Shaping a nanobody against guanylate kinase

A site built to bind nucleotides is an awkward one for a protein to grip. On guanylate kinase, the surface in question mixes acidic and basic side chains with exposed backbone and hydrophobic patches, so a binder must cover the greasy parts without stranding the polar groups it buries. The structures and binding outcomes here are all computed, not measured.

Target sequence: MVQKGPRPLVLCGPSGSGKSTLLKRLLKEFPDKFGFSVSHTTRAPRPGEKDGIHYHFTNKDDMLAAIEKGEFLETATFSGNMYGTSKKAVEHVRRTGRICVLDIEMEGVKQVKKTDLDPLLVFVMPPSIEELERRLRARNTEQEDALKKRLETAKREIEFGKF

Starting nanobody: QVKLQESGGGLVQPGGSLRLSCASSVPILSFNAMGWYRQAPGKQRELVAGITNIGITAYADSVKGRFTISRDDAKNTVFLQMNSLTTEDTAVYYCNAVIVLRRFKLDYWGQGTQVTVSS

Folding the sequences together gives this model.
């Protein structure tokens, strides 16, 4: 692996913890320092999404074949669909001298840590579980069961970030 | 603060051309993709053209061959060259920039510029 360019920045933390707010602030203060790669996914495009622009849309068989060939830095299953960060996409960003920003789940973080990219991990912690719940309830009108599942996922991510 | 400012709209006759510009207050290499959407009266906003940070383009079928999206990274500007315009192209055109991360995305929108194709 060619080790040219800045260390990737991996944002960790549950949905609602303030990752998007942090990124907005980073872009405001350092508008020329960051870059982003287009992820692969096996989910179907949503209305308004285009292949190659928003995601590289693919299928499970093709993605498994690409994993076998070593084309991904990390992959994970999320809500029944596979997602991945390709080596080429990250190298493309790094060659421009920009910090590649990744927002990936715990499984992916463990994979990227094993690479020689030397990622910088930033865990974004909500002030409390109670505040996280308040933010999630204020954002949408999801059914109580869906909200409870999101909160349980968030608790596991907070425990992961402590290590 | 990220701001997108469109310009270049106006009144044009059928068969005519316009070039839209979208200037960004931040380097456009910071976005995964930028593009143009349009909304005609009584219709939903629809994607017209998009361009990624590595230059891959996509177009709506209704504009293929007539419209060309391009970017100038040094000027932090994305352009839409619109040729062979018809009355069906009349709409407000919005610049969009997007950062897509796995578990959230950031969308930025301009205020829109009116394009009117009328004889």
């Amino acid at each position: 692996m060619v080790q040219k360019g800045p260390r990737p920045l991996v944002l960790c933390g549950p949905s609602g913890s303030g990752k998007s707010t942090l990124l907005k602030r980073l872009l405001k203060e350092f508008p020329d320092k960051f870059g982003f790669s287009v992820s692969h996914t096996t989910r179907a495009p949503r209305p308004g999404e285009k292949d190659g622009i928003h995601y590289h849309f693919t299928n499970k068989d093709d993605m498994l074949a690409a994993i076998e060939k070593g084309e991904f830095l990390e992959t994970a299953t999320f809500s029944g669909n596979m997602y991945g960060t390709s080596k080429k996409a990250v190298e493309h960003v790094r060659r421009t001298g920009r910090i590649c920003v990744l927002d990936i789940e715990m499984e992916g973080v463990k994979q990227v840590k094993k690479t020689d990219l030397d990622p910088l991990l930033v865990f974004v912690m909500p002030p409390s579980i109670e505040e996280l719940e308040r933010r999630l309830r204020a954002r949408n009108t999801e059914q109580e069961d869906a909200l409870k599942k999101r909160l349980e996922t968030a608790k596991r991510e907070i425990e992961f970030g402590k290590f | 603060q990220v701001k997108l400012q469109e310009s270049g709209g106006g009144l044009v006759q059928p068969g005519g051309s316009l070039r839209l510009s979208c200037a960004s207050s931040v380097p456009i290499l910071s976005f995964n993709a930028m593009g143009w959407y349009r909304q005609a009266p009584g219709k939903q906003r629809e994607l017209v053209a998009g361009i990624t940070n590595i230059g891959i383009t996509a177009y709506a079928d209704s504009v293929k061959g007539r419209f060309t999206i391009s970017r100038d990274d040094a000027k932090n500007t994305v352009f839409l060259q619109m040729n062979s315009l018809t009355t069906e192209d009349t709409a407000v055109y919005y610049c969009n920039a997007v950062i897509v991360l796995r578990r959230f995305k950031l969308d930025y929108w301009g205020q829109g510029t009116q394009v009117t194709v009328s004889s």

Numbering is sequential along each chain and follows no antibody scheme. At the outset, the binder's CDR1 lies by target P31 and F36, and CDR2 by target I53 and H92. CDR3 spans the target helix bearing L23 and an acidic cluster of target E74, D103, E105 and E157. Every edit is to the binder, and each variant is compared with the working design, meaning the best so far.

1. The model says G50→E, in CDR2, leaves the strength of the interface about the same. Glycine only grazes target I53, whereas glutamate packs against it. Meanwhile binder T52 loses its own contact with that residue, and binder N32 loses a hydrogen bond to the backbone of target F36. The changes may simply cancel, and glycine stays.

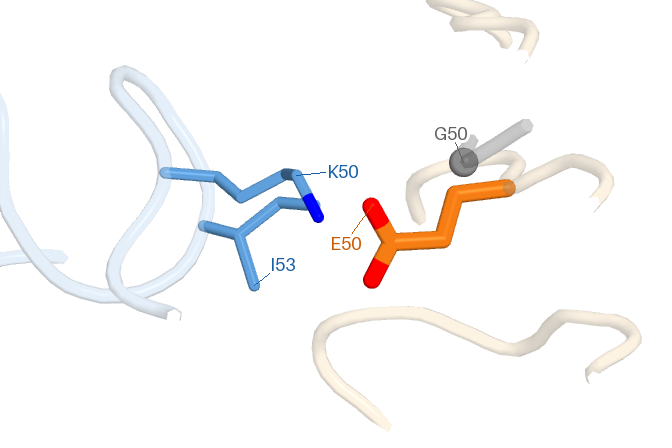
G50→E beside target K50 and I53, with the old side chain gray, the new one orange and target residues blue. Each close-up shows one of several predicted models, with close polar atoms joined by dashes; the text follows the consensus of the predictions, so the two can differ.

2. The S30→Y variant, edited in CDR1, looks like a worse binder in the prediction. Serine hydrogen-bonds to the backbone of target P31. Tyrosine gives this up to pack on target L27 and F34, and the bond from binder N32 to target F36 also goes. The ring apparently does not repay the lost polar contacts, so serine is retained.

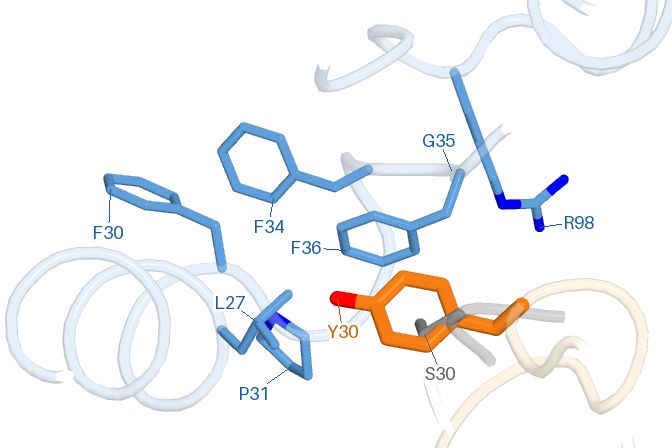
S30→Y near target L27, P31 and F34.

3. With N32→T in CDR1, I54→E in CDR2 and L106→I in CDR3 together, the predicted binder is tighter. Threonine only brushes target F36, where asparagine both packed and bonded to the backbone. Glutamate rests on target H92 as isoleucine did, and position 106 still lies against target L23 and K24. These contacts do not explain the gain, and no single edit can take the credit. All three enter the working design.

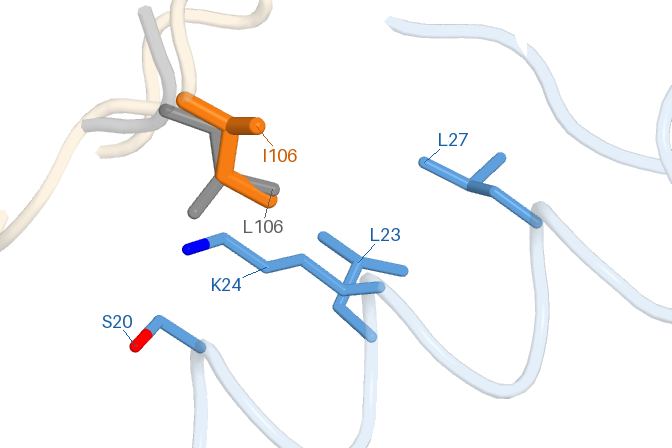
L106→I against target S20, L23, K24 and L27.

4. Predicted binding stays put with T52→I and A58→H in CDR2 plus V100→A in CDR3. Isoleucine keeps threonine's contact with target I53, and alanine keeps valine's with target H54. Histidine, however, finds no steady partner where alanine had packed on target K50 and I53. New hydrogen bonds from binder R102 to target S39 and the G84 backbone may offset that loss. None of the edits is kept.

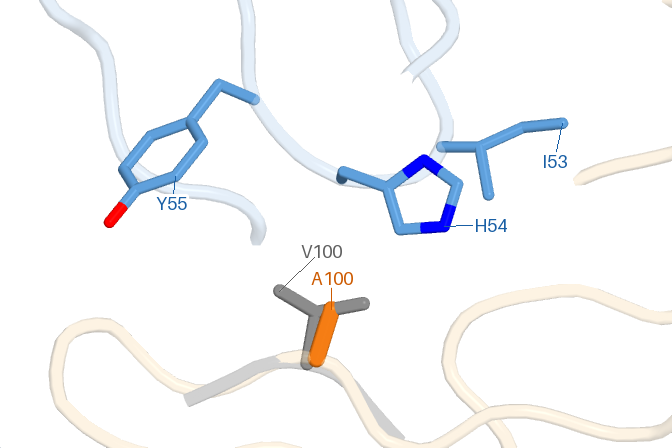
V100→A beside target I53, H54 and Y55.

5. Following S30→W, the nanobody is expected to bind more weakly. In the working design, this serine hydrogen-bonds to target R98 as well as the P31 backbone. Tryptophan exchanges those bonds for packing on target L27 and F36, while binder I99 loses its hold on L27. As with tyrosine, a large ring seems a poor substitute for a small, well-placed hydroxyl. Serine stays.

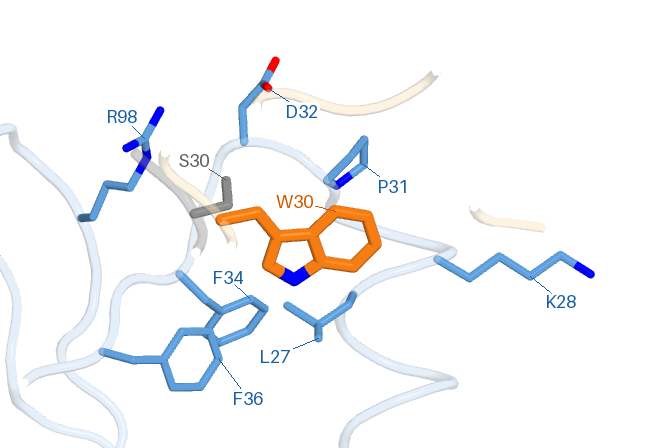
S30→W among target L27, P31, F36 and R98.

6. The model says V100→I strengthens the interface. In the working design, this CDR3 valine packs only on target H54; isoleucine, a carbon larger, reaches target Y55 too. Elsewhere, binder Y37 gains a hydrogen bond to the target G48 backbone, and binder R102 loses a backbone bond to target Y55. Fuller coverage of the aromatic pair is a plausible source of the gain, though alanine was tolerated alongside other edits. Isoleucine is carried forward.

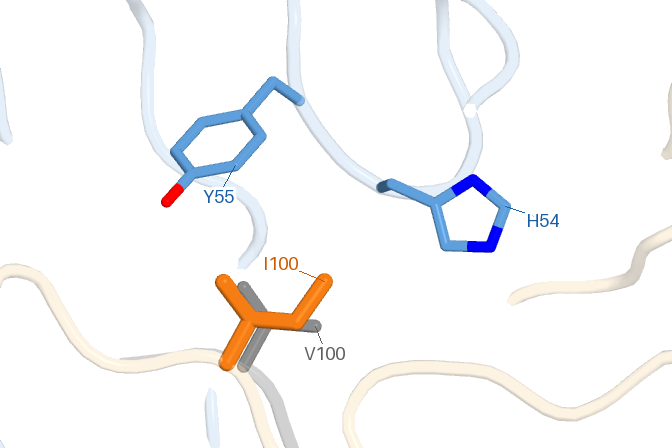
V100→I against target H54 and Y55.

7. The T52→S variant looks like a better binder in the model. Threonine packs on target I53; serine preserves that contact and adds a hydrogen bond to the backbone of target G52. Its neighbours engage too: binder N53 makes a backbone bond with target H92, and binder E54 packs on target V38 and hydrogen-bonds to target H56. Removing the methyl branch probably lets CDR2 settle into a better polar fit. Serine joins the working design.

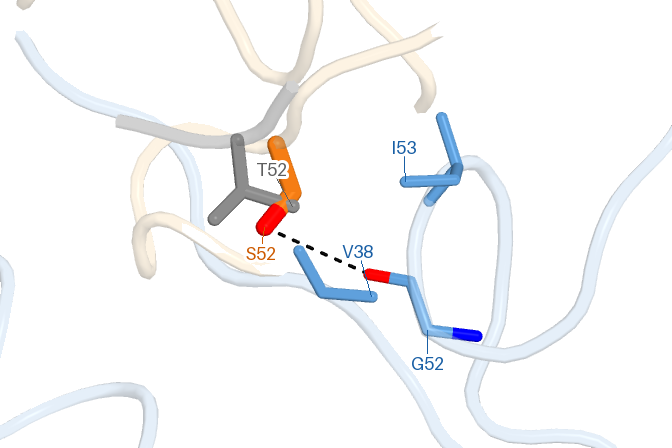
T52→S near target V38, G52 and I53.

8. F104→W, in CDR3, gives a binder predicted to be about as tight as the working design. Both rings lie on target K19, S20 and L23, and tryptophan hydrogen-bonds to target D103 where phenylalanine only packed. But binder R103 loses its salt bridge and backbone bond to that same aspartate. This looks like an exchange of partners with no net benefit, and phenylalanine remains.

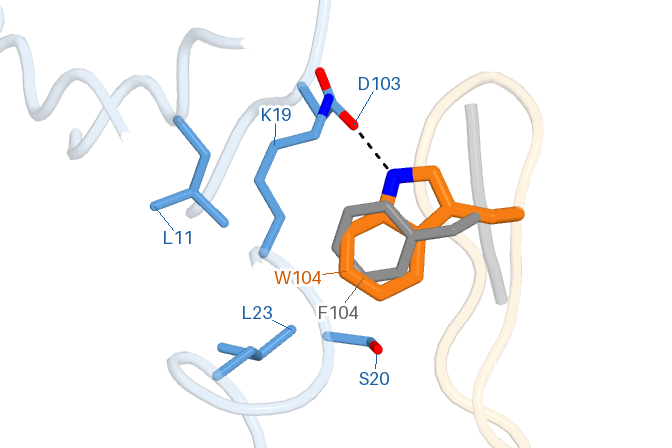
F104→W against target K19, S20, L23 and D103.

9. With I106→L, which restores the starting residue, computed binding holds steady. Either isomer packs on target L23 and K24, so this stretch of helix seems indifferent to where the side chain branches. That suggests the gain in variant 3 came from position 32, position 54 or both, although the background has changed since. Isoleucine stays.

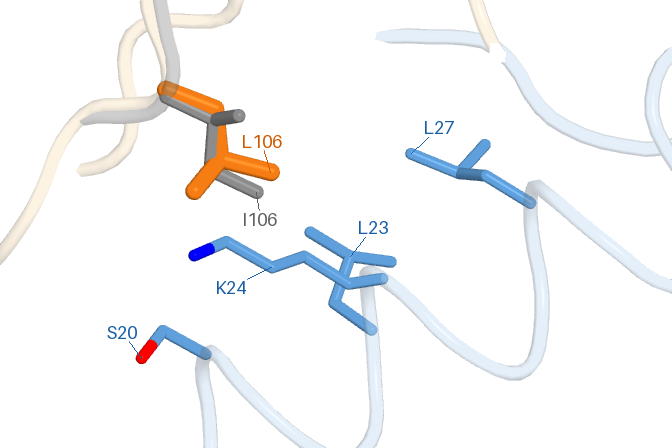
I106→L beside target S20, L23, K24 and L27.

10. After T32→F, the modelled nanobody binds more weakly. Threonine lightly touches target F36, S37, V38 and I53, whereas phenylalanine makes no lasting target contact. CDR1 appears to shift: binder F31 now packs on target L27 and F36, but binder V26, P27 and L29 lose their respective contacts with target P31, D32 and R98. The ring probably cannot fit without disturbing the loop, and threonine is kept.

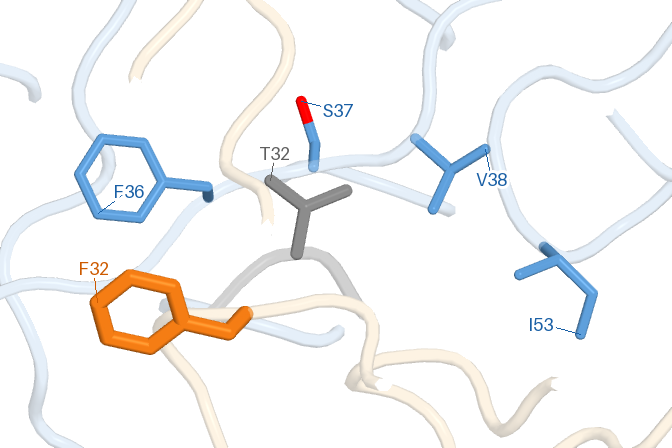
T32→F near target F36, S37, V38 and I53.

11. According to the model, I56→H leaves the interface about as strong as before. This CDR2 isoleucine packs on target G52 and I53, and histidine keeps only the glycine contact. The lost packing seems to matter little, perhaps because other CDR2 residues also cover target I53. The working design is unchanged.

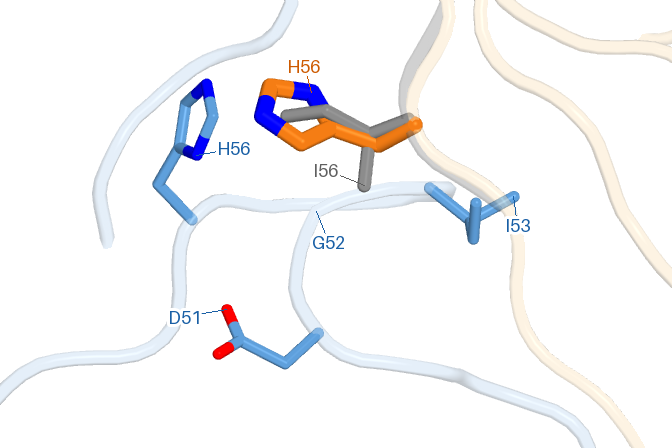
I56→H beside target D51, G52, I53 and H56.

12. The Y59→L variant, at the end of CDR2, is predicted to bind neither better nor worse. The tyrosine residue makes a backbone hydrogen bond with target K50, which dwindles to a glancing contact with leucine. Neither that bond nor the ring appears essential, but the edit gains nothing and is dropped.

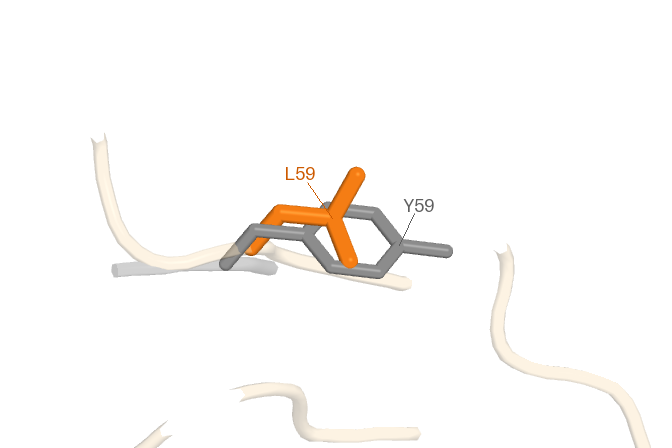
Y59→L, with no target residue close enough to be drawn.

13. I51→L, also in CDR2, yields a binder expected to hold the target equally well. Both side chains only skim target I53. With so little contact, swapping one hydrophobic isomer for another presumably changes little that the target can sense. Isoleucine remains.

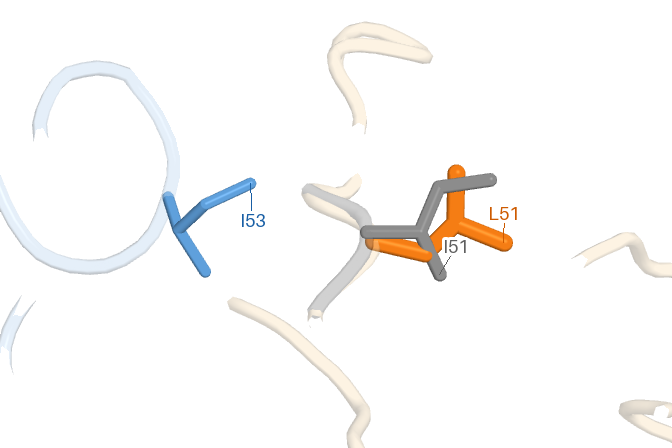
I51→L near target I53.

14. Predicted binding is essentially unmoved by R103→N in CDR3. Arginine forms salt bridges with target D103 and E157, hydrogen-bonds to the backbone of target G13 and I104, and packs on target F78 and E105. Asparagine retains only packing and hydrogen bonds with target D103. Arginine also sits close to the positive target K19, so relief of that repulsion, with the lower cost of burying a neutral group, may balance the losses. A long list of contacts need not mean a large net contribution. Arginine stays.

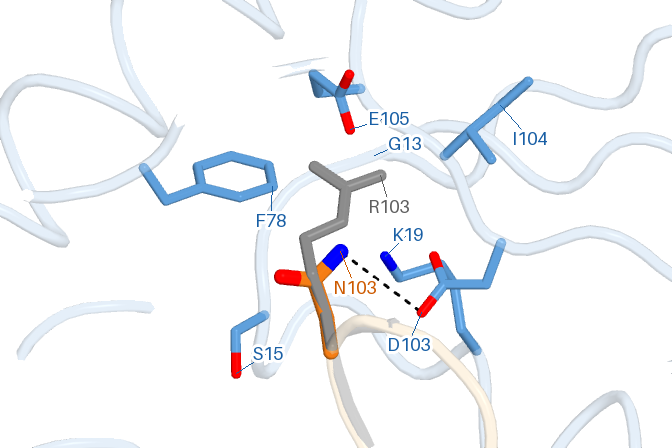
R103→N among target G13, K19, F78, D103, I104 and E105.

15. Following E54→W in CDR2, with V98→H and R103→H in CDR3, the nanobody is predicted to bind more weakly. Tryptophan abandons glutamate's contacts with target V38 and H56 to pack on target A89 and H92. Histidine 98 packs on target I53 and H54 and bonds to the I53 backbone, where valine hardly made contact. Histidine 103 trades the salt bridges for hydrogen bonds to target D103 and E105. Binder S52 also loses its grip on target G52 and I53. Since asparagine was tolerated at 103, disruption of CDR2 is a reasonable suspect, but the edits are not separated. None is kept.

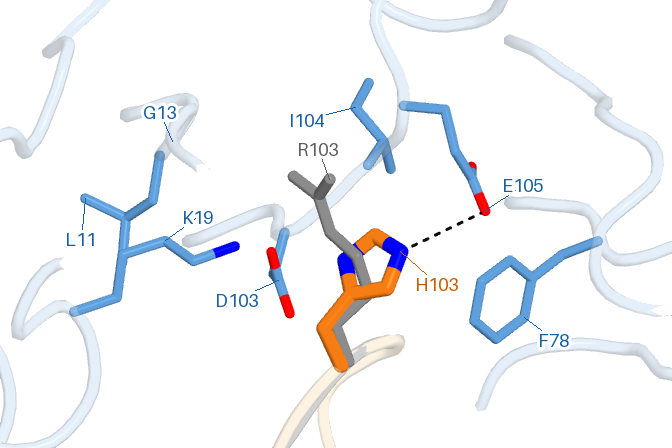
R103→H among target K19, F78, D103, I104 and E105.

16. The model says G50→R in CDR2, with I99→V and F104→L in CDR3, greatly weakens the interface. The smaller CDR3 side chains each let go of the same target helix: valine keeps target F36 but loses L27, and leucine keeps target K19, S20 and D103 but loses L23. Arginine packs on target I53 and hydrogen-bonds to target H54, while binder S52 loses its bond to target G52 and binder L47 leaves target K50. Thinner hydrophobic packing and a crowded CDR2 could both contribute. All three edits are discarded.

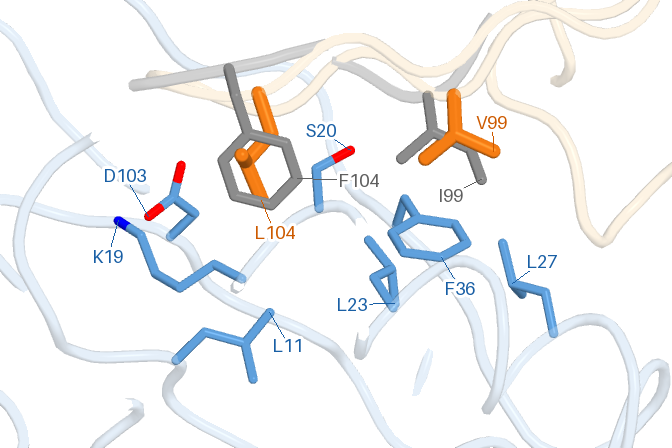
F104→L and I99→V near target K19, S20, L23, L27, F36 and D103.

The best design is variant 7, carrying N32→T, T52→S, I54→E, V100→I and L106→I. It is predicted to bind far better than the starting nanobody, and its interface is modelled with confidence.

Final nanobody: QVKLQESGGGLVQPGGSLRLSCASSVPILSFTAMGWYRQAPGKQRELVAGISNEGITAYADSVKGRFTISRDDAKNTVFLQMNSLTTEDTAVYYCNAVIILRRFKIDYWGQGTQVTVSS

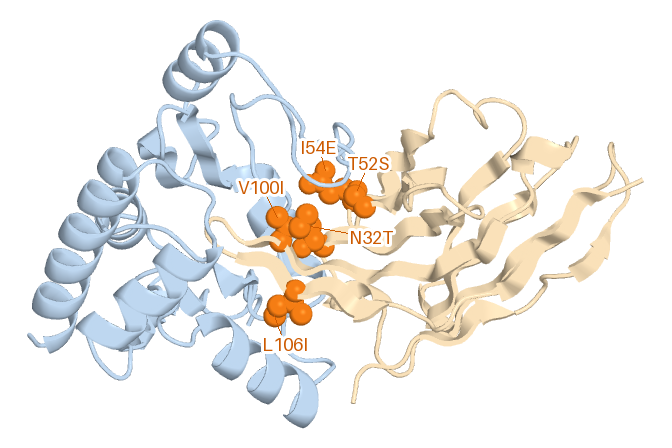
The final complex, with the target pale blue, the binder pale orange and side chains that differ from the start as orange spheres.

For this target, the predictions favor hydrophobic coverage from CDR3, flanked by small side chains in the other loops. Isoleucine at binder position 100 suits target H54 and Y55. Binder I99, L101, F104 and I106 cover target F36 and the helix bearing L23 and L27, with tryptophan acceptable at 104 and leucine at 106. Binder R102 pairs with target E74 and E105, though its importance is untested, and position 103 can be arginine or asparagine.

In CDR1 and CDR2, the predictions favor serine at binder positions 30 and 52, each bonding to target backbone. Threonine at 32 and glutamate at 54 are favored as a pair, with their separate shares unknown. Positions 51, 56 and 59 tolerate the substitutions tried. Avoid large aromatic rings at 30 and 32, and be wary of combinations that shrink 99 and 104 or pull binder S52 away from target G52.